Student: The target is an IclR family transcriptional regulator from Actinomycetota.

Target sequence: MPSSESPTSTPHTLQTVDRALSFLEFVATSDEPPAVKEVAAALQLNLTTSYHLLRTLVARGYLERDDAGRLRLGGGVGTLSHAYLSALDVRHDLTVLVRQINDATNETAFLSTLDGRSVILKELVEGTQPLRVGGLTVGYAGPELRRASGRAVLAFLDDGPRDDIVSRNLRSMPARERESARRTMEEELRRIRDRGFAVDDETSEAGVTGIAAPIFEHAASVYGAIGLVAPTSRVATSHDHYVDVVVDAAQRATQLLGGAATLR

Starting binder: GPAVRVDIDKFNYRQEFEILDTVFDTVDEYKDEDPDVDMSGDLDKGIIRVKANDPALELKVLEVIRERLEKKIAELEAENAAANA

In silico complex, binder last:
Amino acid sequence: MPSSESPTSTPHTLQTVDRALSFLEFVATSDEPPAVKEVAAALQLNLTTSYHLLRTLVARGYLERDDAGRLRLGGGVGTLSHAYLSALDVRHDLTVLVRQINDATNETAFLSTLDGRSVILKELVEGTQPLRVGGLTVGYAGPELRRASGRAVLAFLDDGPRDDIVSRNLRSMPARERESARRTMEEELRRIRDRGFAVDDETSEAGVTGIAAPIFEHAASVYGAIGLVAPTSRVATSHDHYVDVVVDAAQRATQLLGGAATLR
Amino acid sequence: GPAVRVDIDKFNYRQEFEILDTVFDTVDEYKDEDPDVDMSGDLDKGIIRVKANDPALELKVLEVIRERLEKKIAELEAENAAANA
């Protein structure tokens, strides 16, 4: 076998098109905005060729330059990304992952999404065992602090939006109790960020445990959460298996959405 | 063959863009007359040449480039002198 290369044949391509795409991709994946000379060196192109490519990519809106003469993606990339995501049947593809959790555990599985400042149940596959969690309805937007899905989302939200949701959820408490409740919540959210999943251990309903992991879209923005709810006794017996199934599904959902988990 | 020479390495990245835009924008002005007119030099060496279907056009465009670059470079050198004052 050759070294690390997989295919034994590759279609012939148009060199100029390959170079333009490579130029664009290098800029897209750079940690810092590069200069033309840096891109040219990385792609083993001379400056004349590199400038011709740059002028085309700028004219087409895929690259732009900043005031220091460094390069970043232009708005044309945003247009392409929007068109791609609009055509993607996200609902169907994510429903497959919810069913995979149900298939692997026989428990009620779900997907919830962040819509504005609310975490809303969007997909539900009821468990198959005689004793199972039921009574959930698509569209449910209960208190985020009490549900595994809500906690998973809150753990990875930016401070502003997170503080707004937390304050709303704590409003029904006496003012004296809010600071202690907020501190306790922040500790739990930190643990969720560290381990990658949230647990609702009978907080929303006695006898019921929820497990959820966050899912991310582009720019590492939290999109929602995927998970399961089950009788607490079964979660206690199968905890590691249920966590593994949920976290794996969340990673796959994040890949579908073009995202990545953010360290916060 | 005829060429204009610029020491591009003495300028920062923004100033380099201003120099190179001057060159390519000038060439673009003549593309209605000759769609094949293009910059043909070696920018890594600071060498600017013009290729066109008519050698007379090559010289004409190169001379316009030379005139415009002299003005642009004078502006950028003045900018650099003021920044160091």

Every complex here is a computer model, so the binding outcomes are predictions rather than measurements.

The first step edits the binder with Asp9Glu, Arg14Glu and Asp21Glu. What happens?

Tutor: Predicted affinity decreases sharply. In the starting design, our template, loop residue Asp9 forms a salt bridge with target Lys37. In the first helix, Arg14 grazes the target's Asp67–Gly69 stretch, while Asp21 pairs with target Arg55 and Arg65 and hydrogen-bonds to Tyr51. The variant cannot be placed reliably, so no single edit can be blamed.

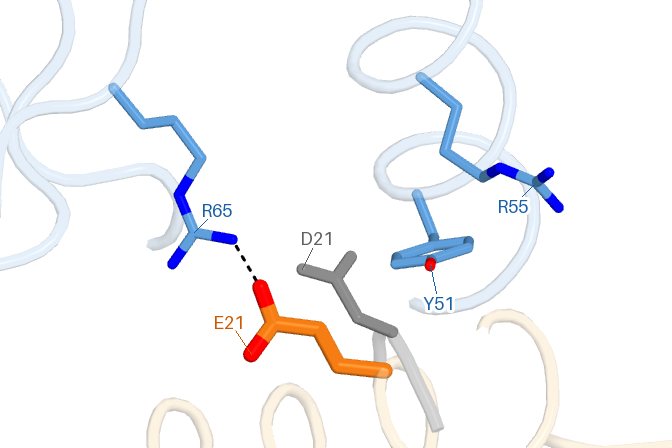
Asp21Glu beside target Tyr51, Arg55 and Arg65, with the old side chain gray, the new one orange and target residues blue. These views use one predicted model apiece and draw its polar contacts as dashes; the text goes by what most predictions agree on, which may be fewer bonds.

Student: What about Tyr13Asp, Phe17Asp and Phe24Tyr?

Tutor: Predicted affinity decreases. These aromatics share the first helix: Tyr13 rests against target Ala35, Gly69 and Arg70; Phe17 against Val36, Tyr51, Leu54, Arg65, Gly69 and Leu71; Phe24 against Tyr51, His52 and Arg55. A charge in Phe17's largely nonpolar surroundings could be costly, but the new arrangement is too uncertain to tell.

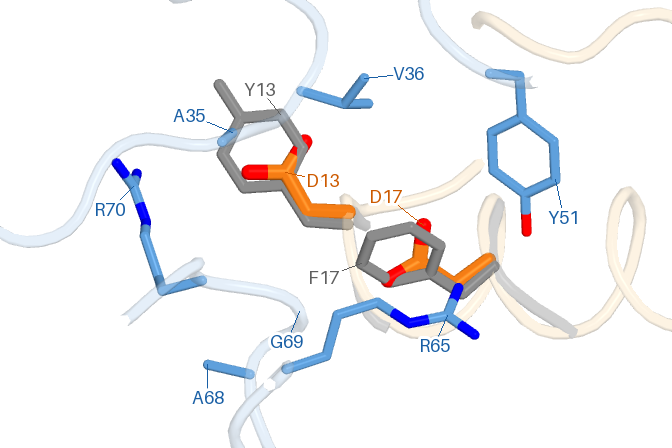
Phe17Asp and Tyr13Asp near target Ala35, Val36, Tyr51, Arg65, Gly69 and Arg70.

Student: And Glu16Leu, Asp21Asn and Phe24Val?

Tutor: There is a large decrease in predicted affinity, with no dependable binding geometry. The edits remove the charges that pair Glu16 with target Lys37 and Asp21 with target Arg55 and Arg65, and they shorten side chain 24. Any of these might contribute.

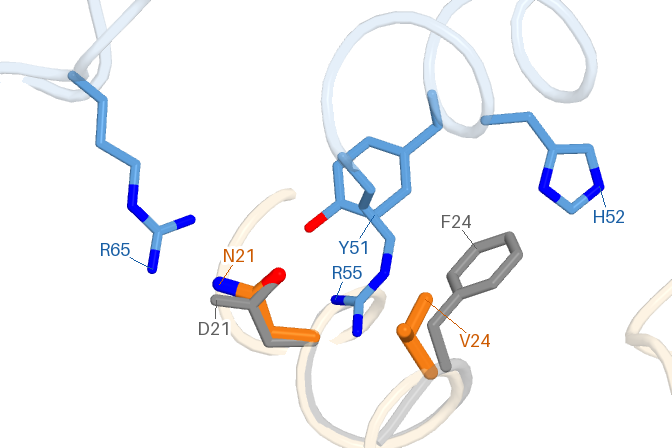
Phe24Val and Asp21Asn, overlaid on the template's pose, with target Tyr51, His52, Arg55 and Arg65.

Student: How do Glu16Tyr, Phe17Lys and Leu43His fare?

Tutor: Predicted affinity decreases steeply. In the template, loop residue Leu43 lies against target Leu47 and Thr48, with a backbone hydrogen bond to Thr48. The variant makes both this position and 17 more polar and removes the acid facing target Lys37. That may weaken several patches at once, though its placement is unresolved.

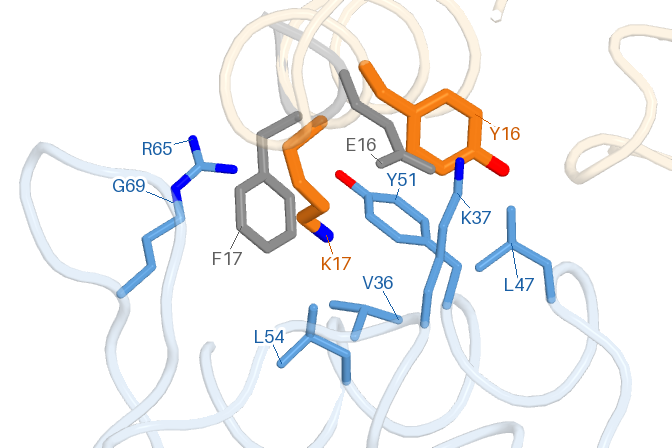
Phe17Lys and Glu16Tyr, superimposed on the template's pose, near target Val36, Lys37, Tyr51, Leu54 and Arg65.

Student: What comes of Arg14His with Asp25Gly?

Tutor: The decrease in predicted affinity is large. Arg14 has little target contact, but Asp25 forms a salt bridge with target Arg55. Glycine cannot do that and also tends to destabilize helices. This is a plausible cause, unconfirmed because the edits come together and yield no trustworthy complex.

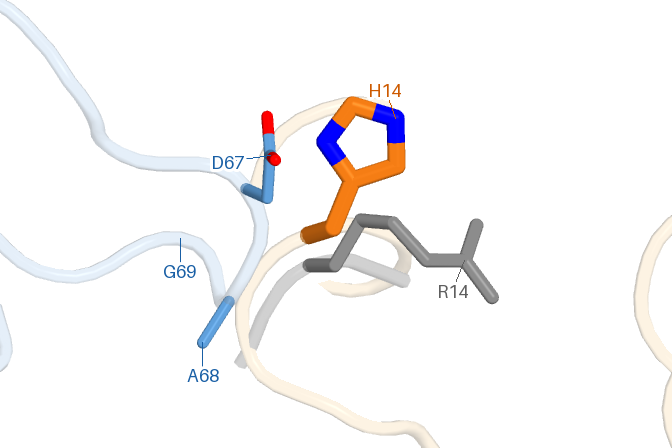
Arg14His beside target Asp67, Ala68 and Gly69.

Student: And Phe24Arg with Asp38Asn?

Tutor: Predicted affinity decreases greatly, and the binder's position is again uncertain. Asp38, on its second strand, only brushes target His52. Arg24 would bring a positive charge close to target Arg55, so repulsion is one possibility. The starting design is still the template.

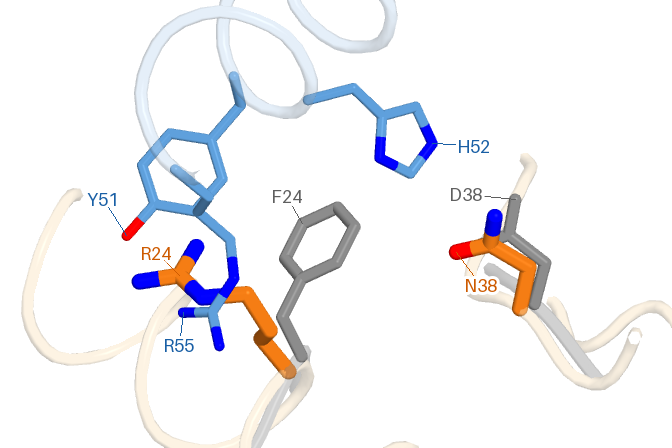
Phe24Arg and Asp38Asn, laid over the template's pose, with target Tyr51, His52 and Arg55.

Student: What does Phe17Leu do alone?

Tutor: Predicted affinity increases, and this becomes the template. Leucine keeps the contacts with target Tyr51, Arg65 and Gly69 but gives up Val36, Leu54 and Leu71. Meanwhile, binder Arg14 gains a backbone-to-backbone hydrogen bond with target Ala68. Perhaps the smaller side chain lets the helix settle better against that loop.

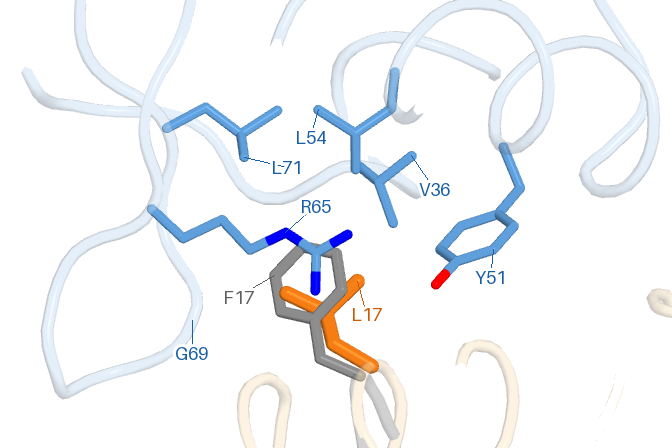
Phe17Leu among target Val36, Tyr51, Leu54, Arg65, Gly69 and Leu71.

Student: What about Tyr13Asn and Asp38Glu?

Tutor: Predicted affinity is essentially unchanged, so the template stays. Asn13 touches target Gly69 but loses Ala35 and Arg70, and binder Glu38 makes no lasting contact. The tyrosine ring appears dispensable, unless the edits offset each other.

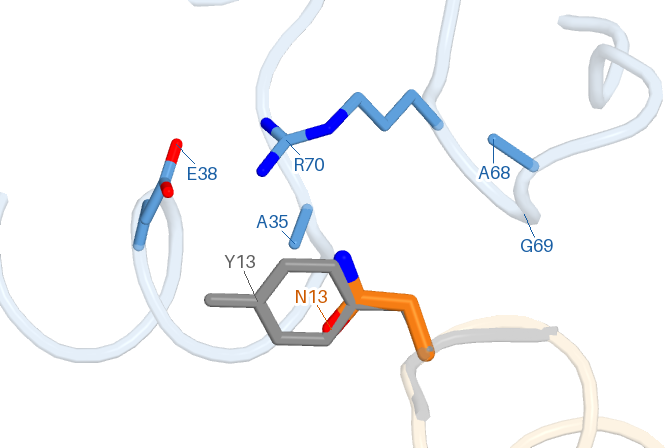
Tyr13Asn near the target's Ala35, Glu38, Ala68, Gly69 and Arg70.

Student: And Tyr13Asp with Leu20Ile?

Tutor: This pair increases predicted affinity and is carried forward. Asp13 keeps target Gly69 and forms a salt bridge with Arg70, while Ile20 leans on target Tyr51 as leucine did. Hydrogen bonding to Tyr51 passes from binder Asp21 to Glu16, and binder Gly41 gains a backbone hydrogen bond to target Thr48. The new charge pair is an appealing explanation, since neutral Asn13 brought no gain, but neither edit is isolated.

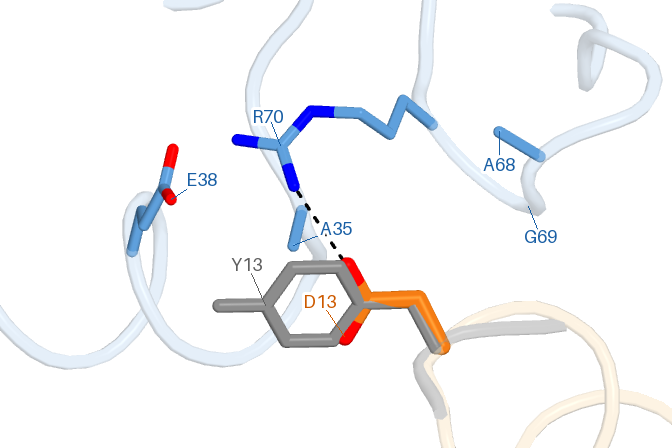
Tyr13Asp with the target's Ala35, Glu38, Ala68, Gly69 and Arg70.

Student: What happens with Phe24Met?

Tutor: Predicted affinity holds about level, and the edit is not kept. Methionine covers target His52 and Arg55, as phenylalanine does in this template, and adds a backbone hydrogen bond to Arg55. Binder Met39 also reaches His52. A flexible nonpolar chain seems able to stand in for the ring.

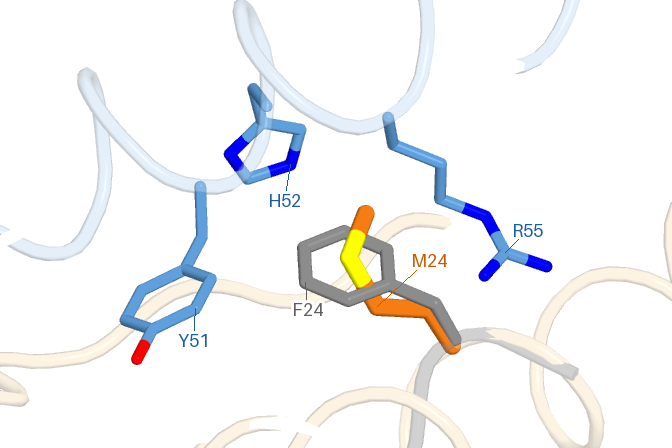
Phe24Met beside target Tyr51, His52 and Arg55.

Student: And Phe24Glu?

Tutor: That decreases predicted affinity. Glu24 still touches target Arg55, but forms no salt bridge and loses His52. Binder Glu16 also loses its packing against target Tyr51. Despite the nearby positive charge, position 24 seems better served by nonpolar bulk that reaches His52.

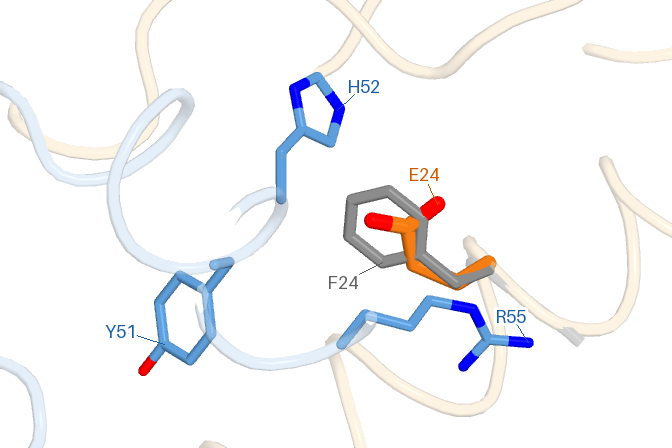
Phe24Glu beside target Tyr51, His52 and Arg55.

Student: What about Glu16Val, Leu17Phe and Asp44Glu together?

Tutor: Predicted affinity scarcely moves, so the template stands. Val16 gives up the salt bridge to target Lys37 and the hydrogen bond to Tyr51, which it now only skims. Phe17 regains target Val36, Leu54 and Leu71. In the binder's loop, Glu44 touches target Leu47 but loses aspartate's hydrogen bond to that residue's backbone. Gains and losses may cancel.

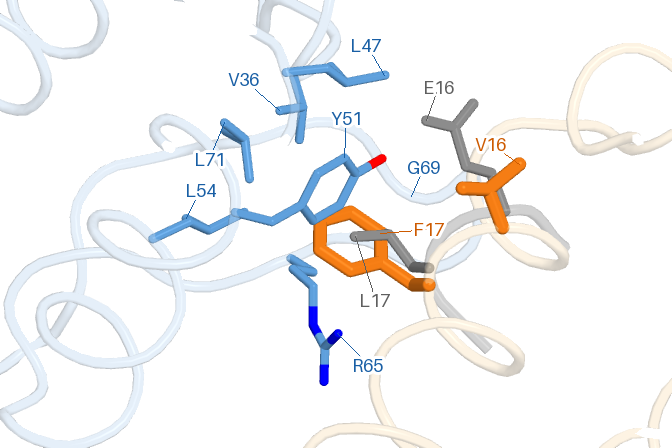
Leu17Phe and Glu16Val near target Val36, Leu47, Tyr51, Leu54, Arg65 and Leu71.

Student: How does Arg14Ile fare?

Tutor: Predicted affinity decreases. Isoleucine touches target Ala68, but the backbone hydrogen bond to it disappears, and binder Asp13 loses target Gly69. The branched side chain may disturb how the helix meets this loop.

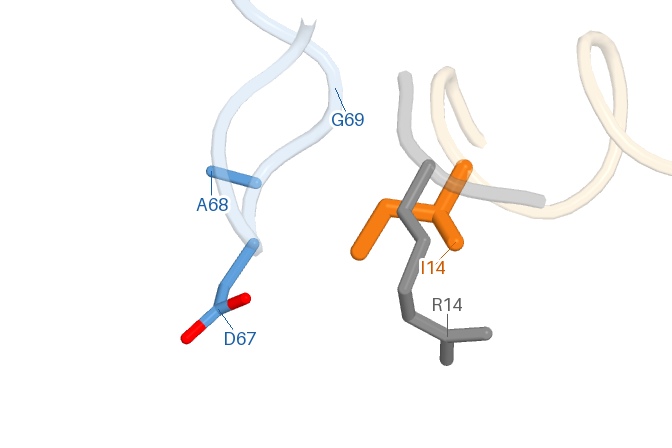
Arg14Ile next to target Asp67, Ala68 and Gly69.

Student: And Glu16Val, Leu17His and Phe24Met?

Tutor: Together they increase predicted affinity, giving a new template. His17 keeps leucine's contacts with target Arg65 and Gly69 and adds hydrogen bonds to Arg65 and the Gly69 backbone, though it leaves Tyr51. Val16 sits against target Tyr51, giving up glutamate's polar contacts, and Met24 covers target His52 and Arg55 as before. Met24 alone changed little, as did Val16 in another combination, so histidine's hydrogen bonds are a likely contributor, although no variant isolates them.

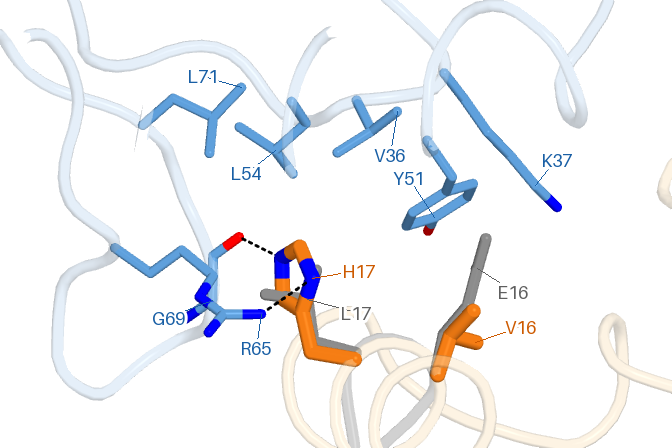
Leu17His and Glu16Val near target Val36, Lys37, Tyr51, Arg65 and Gly69.

Student: What does Asp21Glu do by itself?

Tutor: It decreases predicted affinity. Aspartate bridges target Arg55 and Arg65, whereas glutamate keeps only Arg65, and binder Asp13 slips off target Gly69. The charge is the same, so the extra methylene probably spoils the geometry needed to reach both arginines.

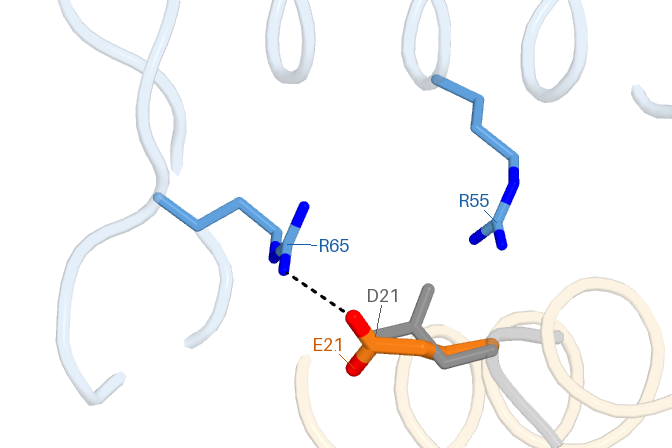
Asp21Glu with target Arg55 and Arg65.

Student: What about Asp9Ser, Arg14Ser and Leu43Ile?

Tutor: A decrease in predicted affinity follows. Ser9 loses the salt bridge to target Lys37. Ser14 stays marginal, like arginine in this template, and Ile43 preserves leucine's contacts with target Leu47, Thr48 and Tyr51. The lost charge pair is the clearest suspect, though the other edits could matter.

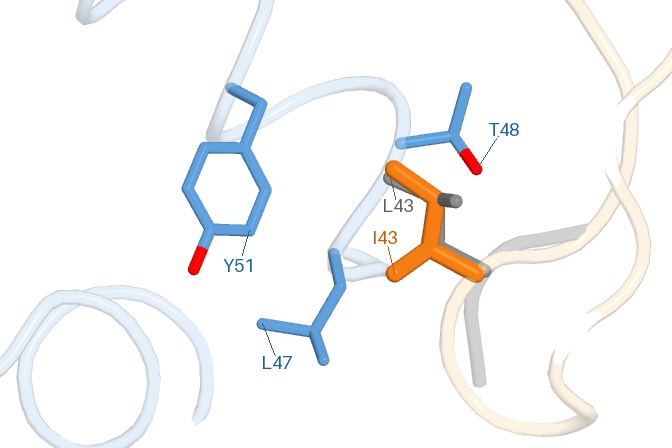
Leu43Ile against target Leu47, Thr48 and Tyr51.

Student: And Ala85Gln?

Tutor: Predicted affinity stays much the same, and the edit is left out. This is the binder's C-terminal residue, and neither side chain makes sustained contact with the target.

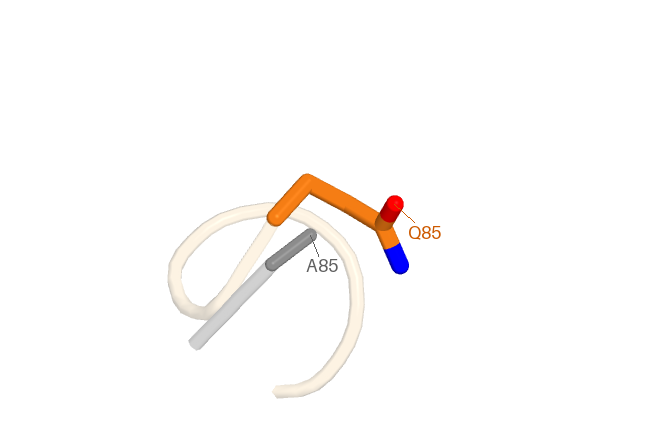
Ala85Gln, with no target residue near enough to be drawn.

Student: Which design comes out best overall?

Tutor: The one carrying Tyr13Asp, Glu16Val, Phe17His, Leu20Ile and Phe24Met, with position 17 changed by way of leucine. Its predicted affinity is far higher than the starting design's, and its interface is modeled with confidence.

Final binder: GPAVRVDIDKFNDRQVHEIIDTVMDTVDEYKDEDPDVDMSGDLDKGIIRVKANDPALELKVLEVIRERLEKKIAELEAENAAANA

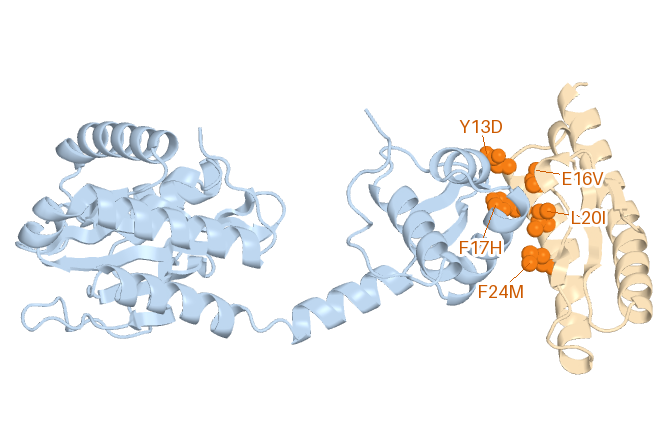
The whole final complex, with the target pale blue, the binder pale orange and side chains that differ from the start as orange spheres.

Student: So what does this target want from a binder?

Tutor: The predictions favor acidic side chains facing its basic ones: binder Asp9 at target Lys37, Asp13 at Arg70, Asp21 between Arg55 and Arg65, and Asp25 and Asp28 at Arg55. The evidence is most direct at 21, where aspartate beats glutamate; Asp28 is never varied.

They also favor nonpolar contact along the target's Leu47–Arg55 helix: binder Val16 and Ile20 on Tyr51, methionine or phenylalanine at 24 over His52 and Arg55, and Leu43 against Leu47, Thr48 and Tyr51. Binder Asp38 and Met39 add hydrogen bonds to target His52, and Asp44 to the backbone of target Leu47. At binder position 17, fit seems to matter more than bulk: leucine improves on phenylalanine, and the best design uses a histidine that hydrogen-bonds to target Arg65 and Gly69.

The predictions disfavor glutamate at binder positions 21 and 24 and isoleucine at 14. Charged residues at 17, arginine at 24, glycine at 25 and serine at 9 also deserve caution, though they appear only in combined edits.